Scientist: A binder for this Lipofamily protein from Bacteroidales faces a mostly helical site where greasy side chains lie among charged ones. How can it cover the former without paying too much to strip water from the latter?

The target is: MKRGIITNNGQGIHISDGEIWMTTWELADLFYTTAGTIHAAIKRILKANVLKSHEVCKYIKLKNGNNADVYNLDMVIALSYQIDTGHSAAFREWLINKVVRNQDYNILLYLNNETSRTLCC

The starting design, an 84-residue minibinder, is: SKAAEIARAKRELEATHAKLAEETSALNNQKALSKYALKHGLTKKKEVKDKKEVRRIKRIIRRRLNKAIRIIKRLVRKLMKLQQ

Here is the predicted structure of the unmutated complex.
């Protein structure tokens, strides 16, 4: 399964191609915290019925052959507000900037609206 | 209009984001908890130290945080769809 992963490499936040589905350790890296902290926050979010497990979580086989639970963008956003780190604050600001002020998003919309035949050069 | 709907959603998203940041801080910092509780009428004390009162206030803040997260989720999805 091709999946999008959000990373923070110190120079900015990057999303790989694909629908966002991230493991607890990938989320721990993004928010600069432990997998245990991520797991506890996920349990809290699901127990409070903020998000429904079947809508935000699935079990997949990773490219390395191991199986893992992965979480979609809805859970990533919820976690960013549950965790209080510099990296979680950076993600929240990046998200708002991307969604509210995104010039690159408009470019992607333009490319999606054109036929592939006209973009070939 | 679609442009007006986008502008309204962006304003609501920014307002909700700011509210959530305050609530996140209050859940994770005792000084922030006391300030939030006093500001929002949950206590008359400048410092909330009683464990039962802290738990009561945190429960209220978490309920508000959870509601606001649902709003953020809805608005992000709406804006991505409207701009996708």
């Amino acid at each position: 399964m091709k999946r999008g992963i959000i990373t923070n490499n110190g120079q900015g936040i990057h999303i790989s191609d694909g629908e966002i589905w991230m493991t607890t350790w990938e989320l721990a890296d993004l928010f600069y915290t432990t997998a245990g902290t991520i797991h506890a926050a996920i349990k809290r979010i699901l127990k409070a019925n903020v998000l429904k497990s079947h809508e935000v979580c699935k079990y997949i086989k990773l490219k390395n052959g191991n199986n893992a639970d992965v979480y979609n963008l809805d859970m990533v956003i919820a976690l960013s507000y549950q965790i209080d780190t510099g990296h979680s604050a950076a993600f929240r600001e990046w998200l708002i900037n991307k969604v509210v002020r995104n010039q690159d998003y408009n470019i992607l919309l333009y490319l999606n609206n054109e036929t592939s035949r006209t973009l070939c050069c | 209009s679609k442009a007006a709907e986008i502008a309204r959603a962006k304003r609501e998203l920014e307002a909700t984001h700011a509210k959530l940041a305050e609530e996140t801080s209050a859940l994770n910092n005792q000084k922030a908890l006391s300030k939030y509780a006093l500001k929002h009428g949950l206590t008359k004390k400048k410092e909330v130290k009683d464990k039962k009162e802290v738990r009561r206030i945190k429960r209220i803040i978490r309920r508000r945080l959870n509601k606001a997260i649902r709003i953020i989720k809805r608005l992000v999805r709406k804006l991505m769809k409207l701009q996708q």

Colleague: It meets the site with helices 1 and 3. All the structures and binding effects we discuss are computed predictions, not measurements. Each mutant is compared with the running best, initially the starting design.

Scientist: What does Q83M do, at the end of helix 3?

Colleague: Computed binding goes down sharply. Binder Q83 hydrogen-bonds to the backbone of target V99, and the mutant has no reliable placement on the target. Methionine cannot donate that bond, which may explain the loss.

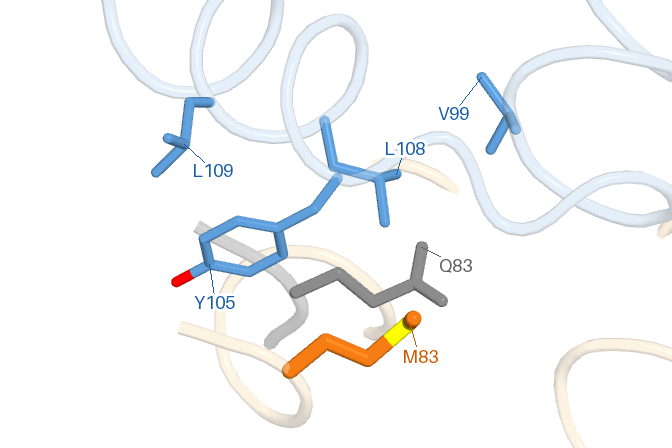
Q83M near target V99, Y105, L108 and L109, with the old side chain gray, the new one orange and target residues blue. These views use one predicted model apiece and draw its polar contacts as dashes; the text counts only contacts that most of the models share.

Scientist: And R62K, earlier in that helix?

Colleague: It scores far below the start. Binder R62 lies against target R44 despite their like charges, while the lysine mutant's position is uncertain. Lysine keeps the charge, so perhaps arginine's flat, stackable end is what matters.

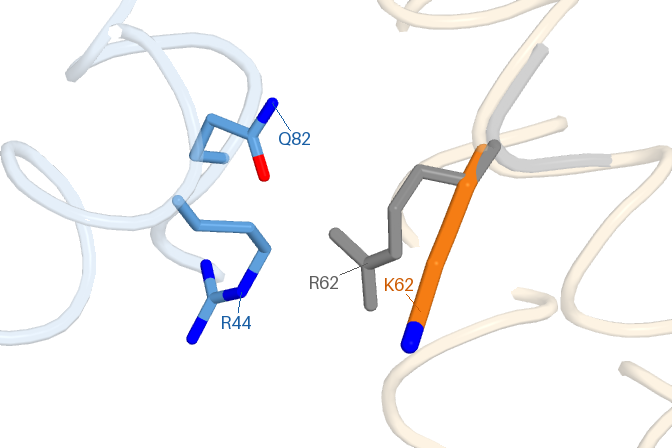
R62K laid onto the earlier design's pose, beside target R44 and Q82.

Scientist: What about S25D in helix 1?

Colleague: It is predicted to weaken binding greatly. Binder S25 only grazes target D84, and no dependable complex emerges with aspartate. Repulsion between neighboring carboxylates is a plausible cause.

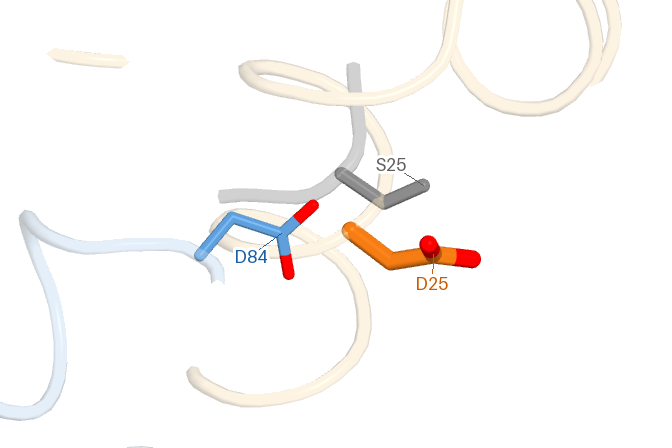
S25D beside target D84.

Scientist: How does E14R fare, also in helix 1?

Colleague: It scores below the start. Binder E14 rests on target V100 and forms a salt bridge with target R101. Arginine would replace that pairing with like charges, though the mutant's placement is too uncertain to confirm this explanation.

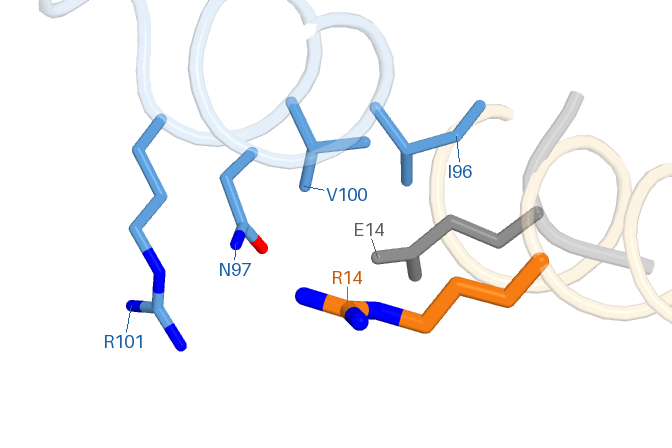
E14R among target I96, N97, V100 and R101.

Scientist: What happens with V76D in helix 3?

Colleague: Computed binding goes far down, with no convincing bound arrangement. Binder V76 touches target I77, and burying a charge against that hydrocarbon is probably costly.

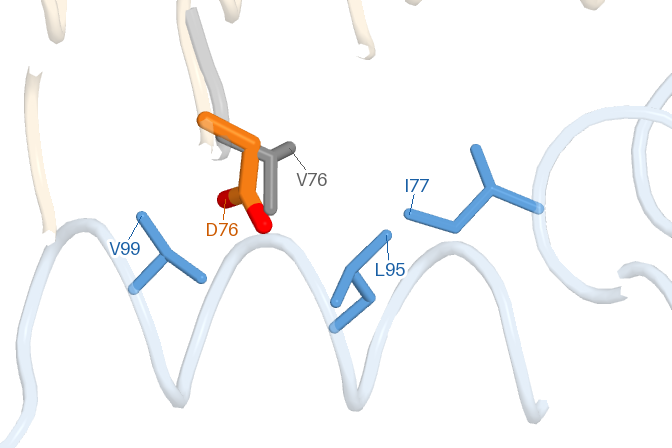
V76D overlaid on the earlier design's pose, with target I77, L95 and V99.

Scientist: And next door, R77Y?

Colleague: That mutant scores far below the start. Binder R77 makes a salt bridge with target D74, which neutral tyrosine cannot supply. The new complex is poorly defined, but the missing charge pair is a likely reason.

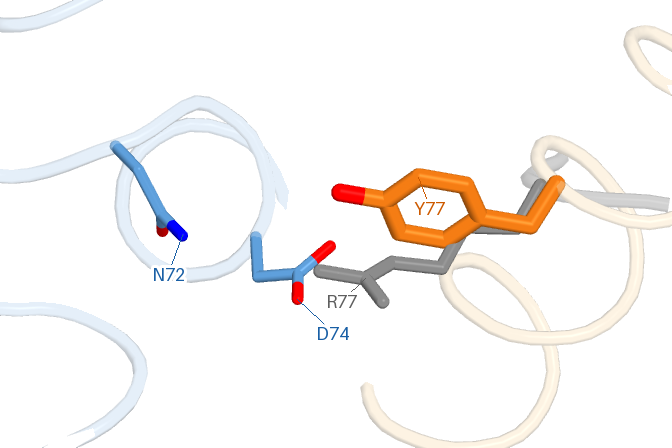
R77Y laid onto the earlier design's pose, near target N72 and D74.

Scientist: Back in helix 1, what does H17E do?

Colleague: It is predicted to weaken binding substantially, and the mutant cannot be placed with confidence. Binder H17 hydrogen-bonds to target Y81 and E93 and nestles against Y81, R92 and I96. Glutamate may be repelled by target E93.

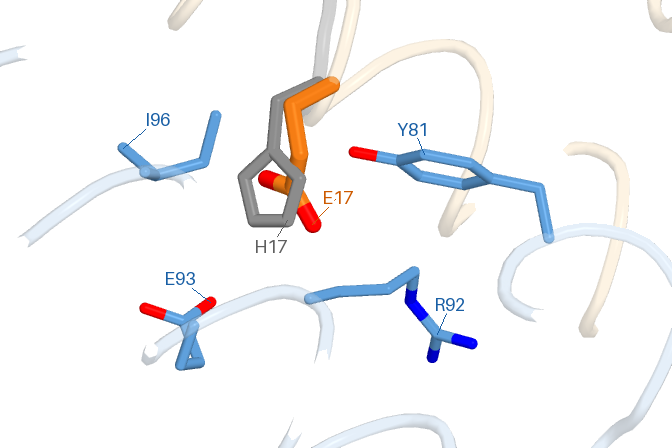
H17E overlaid on the earlier design's pose, among target Y81, R92, E93 and I96.

Scientist: What about E14L?

Colleague: Computed binding goes up sharply, and E14L becomes the running best. Leucine gives up the salt bridge to target R101 but keeps the contact with target V100. Since it outscores both glutamate and arginine, a nonpolar partner for that valine seems worth more than either charge.

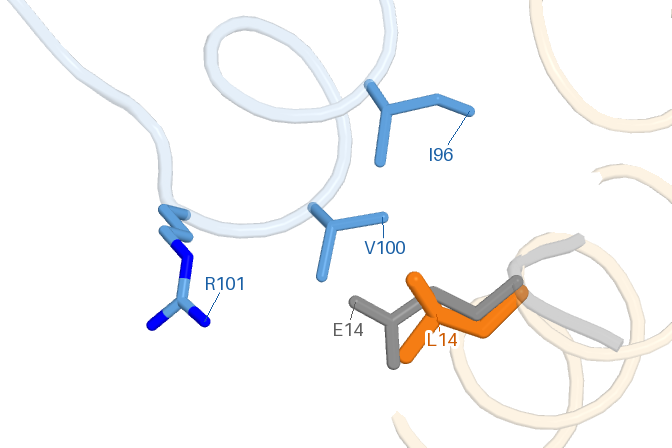
E14L beside target I96, V100 and R101.

Scientist: With that carried forward, how does K10L fare, a turn away?

Colleague: It scores far below the running best. Binder K10 touches target V100 and hydrogen-bonds to its backbone, whereas the mutant has no trustworthy pose. Leucine's side chain cannot make that bond, so the same target valine apparently needs different chemistry from different neighbors.

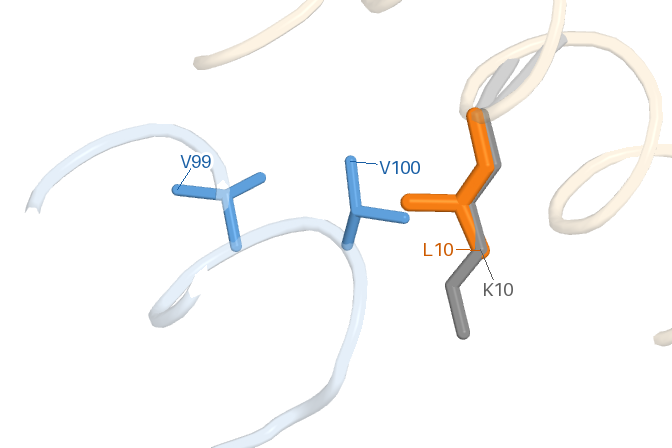
K10L laid onto the earlier design's pose, with target V99 and V100.

Scientist: And K73I, in helix 3?

Colleague: It is predicted to strengthen binding greatly, making E14L/K73I the running best. In the E14L design, binder K73 lies against target L51 and D74, without the salt bridge to D74 that it has in the start. Isoleucine keeps both neighbors and adds target I77. It probably fits this largely greasy patch while avoiding the cost of burying a charge.

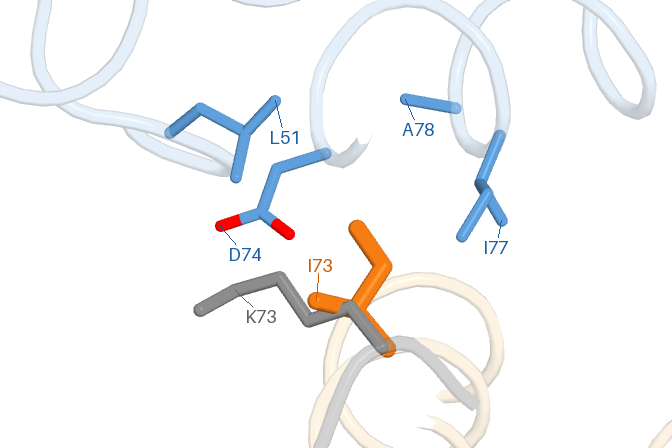
K73I among target L51, D74, I77 and A78.

Scientist: What does H17I do on that background?

Colleague: Computed binding stays about the same. Isoleucine retains only target I96 from histidine's partners, losing both hydrogen bonds. Binder L13 also loses target V99, and binder T24 loses its bond to the target Y81 backbone and its contact with D84, while binder I73 gains target A78. Nonpolar packing may compensate, which suggests that glutamate's trouble here is its charge more than histidine's absence. H17 stays.

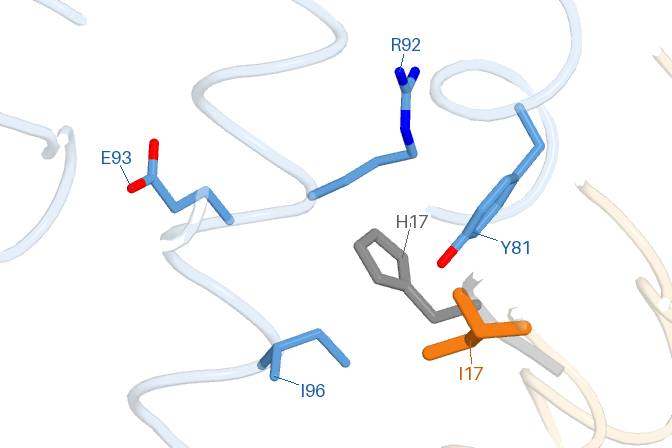
H17I among target Y81, R92, E93 and I96.

Scientist: How about I72Q in helix 3?

Colleague: Computed binding goes down. Binder I72 leans on target Y81, and glutamine keeps that contact while adding a hydrogen bond to it. Binder N66 and I69 also reach target Q82, and binder I73 reaches target A78. The added contacts evidently fall short, perhaps because an amide costs more to remove from water than isoleucine does.

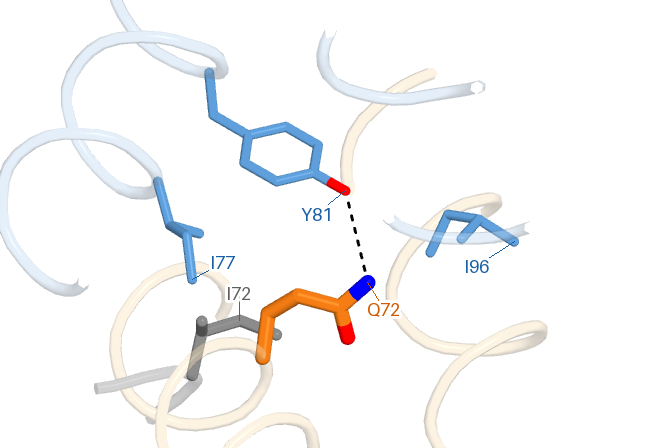
I72Q near target I77, Y81 and I96.

Scientist: And I69V, a turn earlier?

Colleague: It scores about level with the running best and is not kept. Binder I69 touches target V50, A78 and Y81, and the shorter valine loses Y81. Elsewhere, binder R62 gains a hydrogen bond to target Q82. Covering target V50 and A78 may be enough at this position.

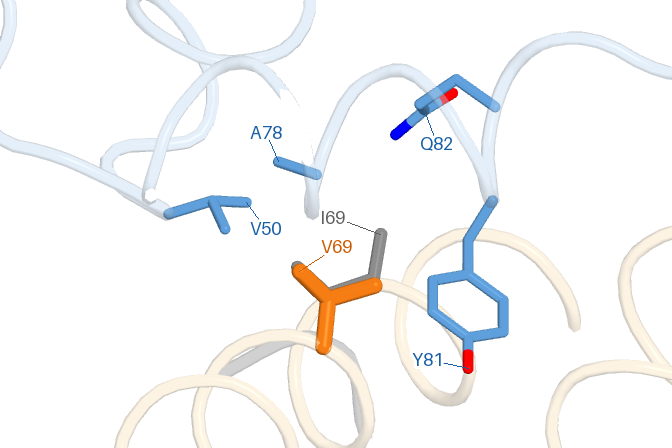
I69V among target V50, A78, Y81 and Q82.

Scientist: What happens with I72M?

Colleague: Predicted binding is essentially unchanged, so I72 stays. Methionine sits against target Y81 as isoleucine does, although binder L13 loses target V99, binder H17 loses target R92, and binder T24 loses its bond to the target Y81 backbone. Taken with glutamine, this suggests that position 72 prefers a nonpolar side chain but allows different shapes.

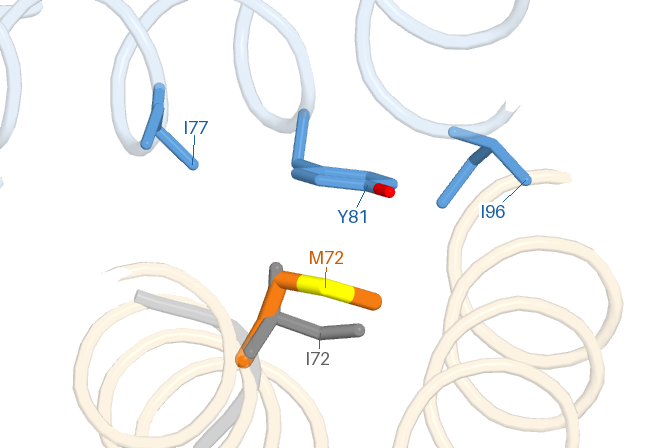
I72M with the old binder laid onto the new pose, near target I77, Y81 and I96.

Scientist: Farther along helix 3, what does L79Y do?

Colleague: It is predicted to weaken binding. Both side chains touch target V99, but with tyrosine, binder K10 and Q83 lose their hydrogen bonds to the target backbone at V100 and V99. The larger ring may nudge this end of the interface apart, outweighing new contacts from binder N66 and I69 to target Q82.

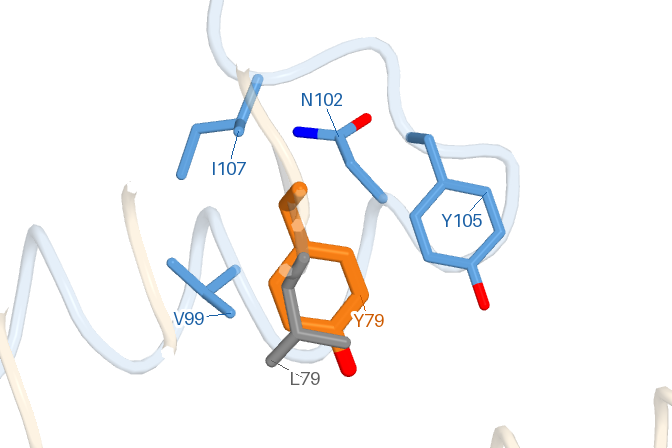
L79Y near target V99, N102, Y105 and I107.

Scientist: How does I69L fare?

Colleague: Computed binding holds roughly steady, and I69 remains. Leucine covers the same target residues, V50, A78 and Y81. Binder R70 gains a hydrogen bond to the target A48 backbone, while binder L13 loses target V99. Position 69 seems to accept any of these three branched nonpolar residues.

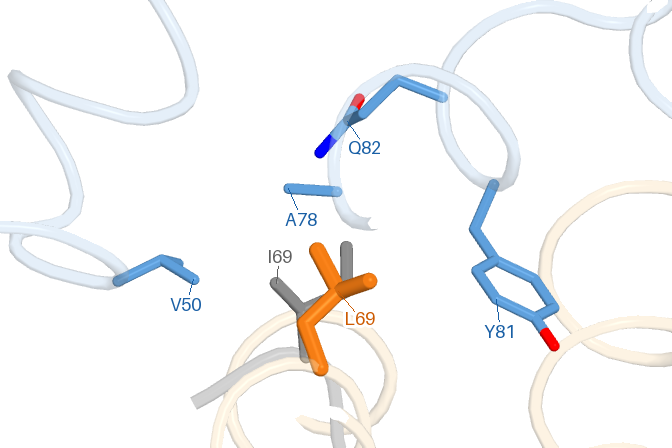
I69L among target V50, A78, Y81 and Q82.

Scientist: And L13I in helix 1?

Colleague: It scores on a par with the running best, so L13 stays. Leucine spans target I96, V99 and V100, whereas isoleucine reaches only V100, and binder Q83 loses its backbone bond to target V99. Gains elsewhere may balance this, as binder N66 and I69 engage target Q82 and binder I73 meets target A78.

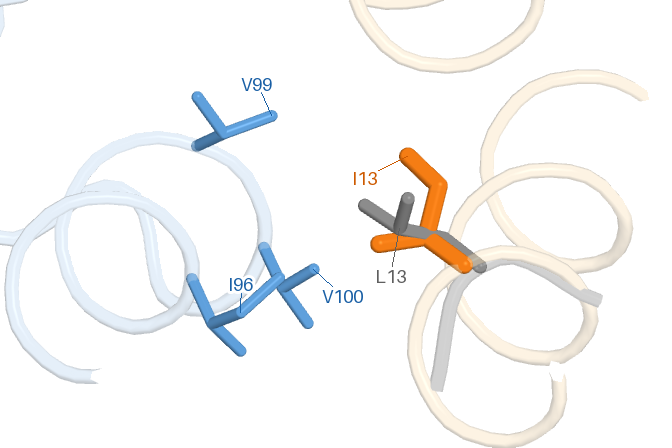
L13I beside target I96, V99 and V100.

Scientist: What about L20A, in the same helix?

Colleague: It scores above the running best, which now becomes E14L/L20A/K73I. Alanine touches target Y81 just as leucine does. Over on helix 3, binder N66 gains a hydrogen bond to target Q82, and binder I69 settles against that residue. The helices may seat differently, but those contacts also appear in mutants that score lower, so they do not explain the gain alone.

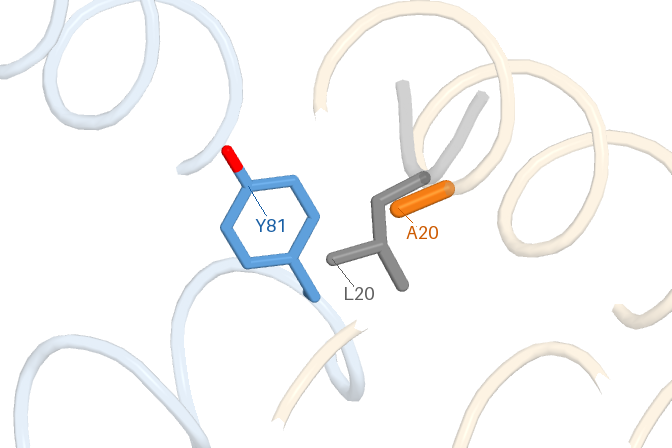
L20A beside target Y81.

Scientist: From there, what does A20W do?

Colleague: Computed binding barely moves, and A20 is retained. Tryptophan keeps the contact with target Y81, hydrogen-bonds to its backbone and reaches target R92, while binder I73 gains target A78. In exchange, binder H17 loses its bond to target E93, and binder T24 loses its bond to the target Y81 backbone and its contact with D84. The changes may cancel, so position 20 cannot be reduced to a preference for small size.

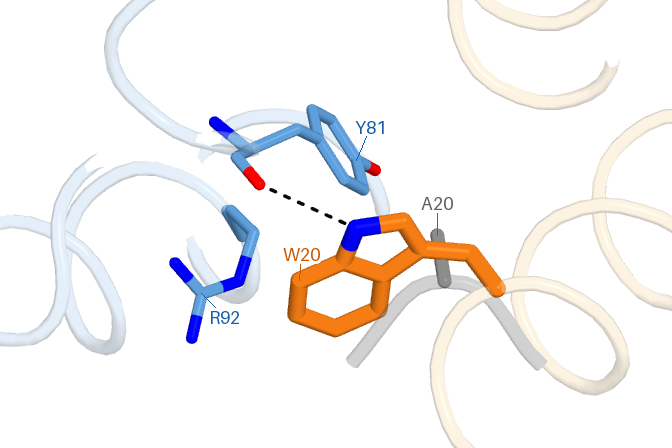
A20W beside target Y81 and R92.

Scientist: Which design is best overall?

Colleague: E14L/L20A/K73I, which scores far above the start and has a confidently predicted interface.

Its sequence is: SKAAEIARAKRELLATHAKAAEETSALNNQKALSKYALKHGLTKKKEVKDKKEVRRIKRIIRRRLNKAIRIIIRLVRKLMKLQQ

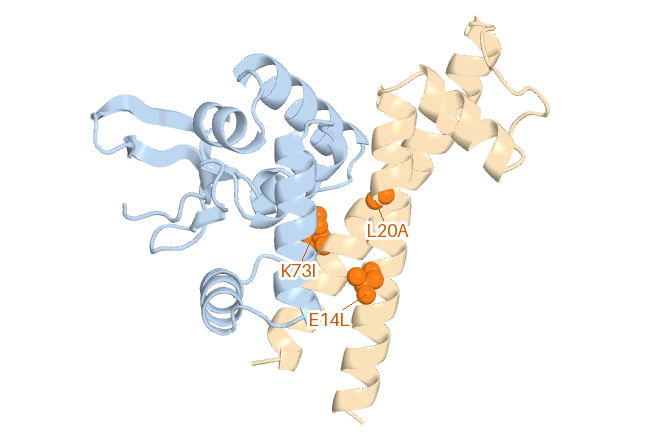
The whole final complex, with the target pale blue, the binder pale orange and the side chains from E14L/L20A/K73I as orange spheres.

Scientist: So what does this target want from a binder?

Colleague: The predictions favor nonpolar side chains at binder position 14, against target V100, and at 73, against target L51 and I77. Around target Y81, they favor isoleucine, valine or leucine at binder position 69, isoleucine or methionine at 72, and histidine or isoleucine at 17. At 20, alanine outscores leucine, and tryptophan does about as well as alanine. Binder L13 and L79 cover the patch around target V99, with isoleucine also tolerated at 13.

They also favor keeping particular polar residues: binder K10 and Q83 for the target backbone at V100 and V99, binder R77 for target D74, and arginine over lysine at 62. The changes to avoid in the binder are acids at 17, 25 and 76, either charge at 14, glutamine at 72 and tyrosine at 79. An extra hydrogen bond or salt bridge does not by itself raise predicted binding, so each polar group has to be weighed against what a nonpolar one could do in its place.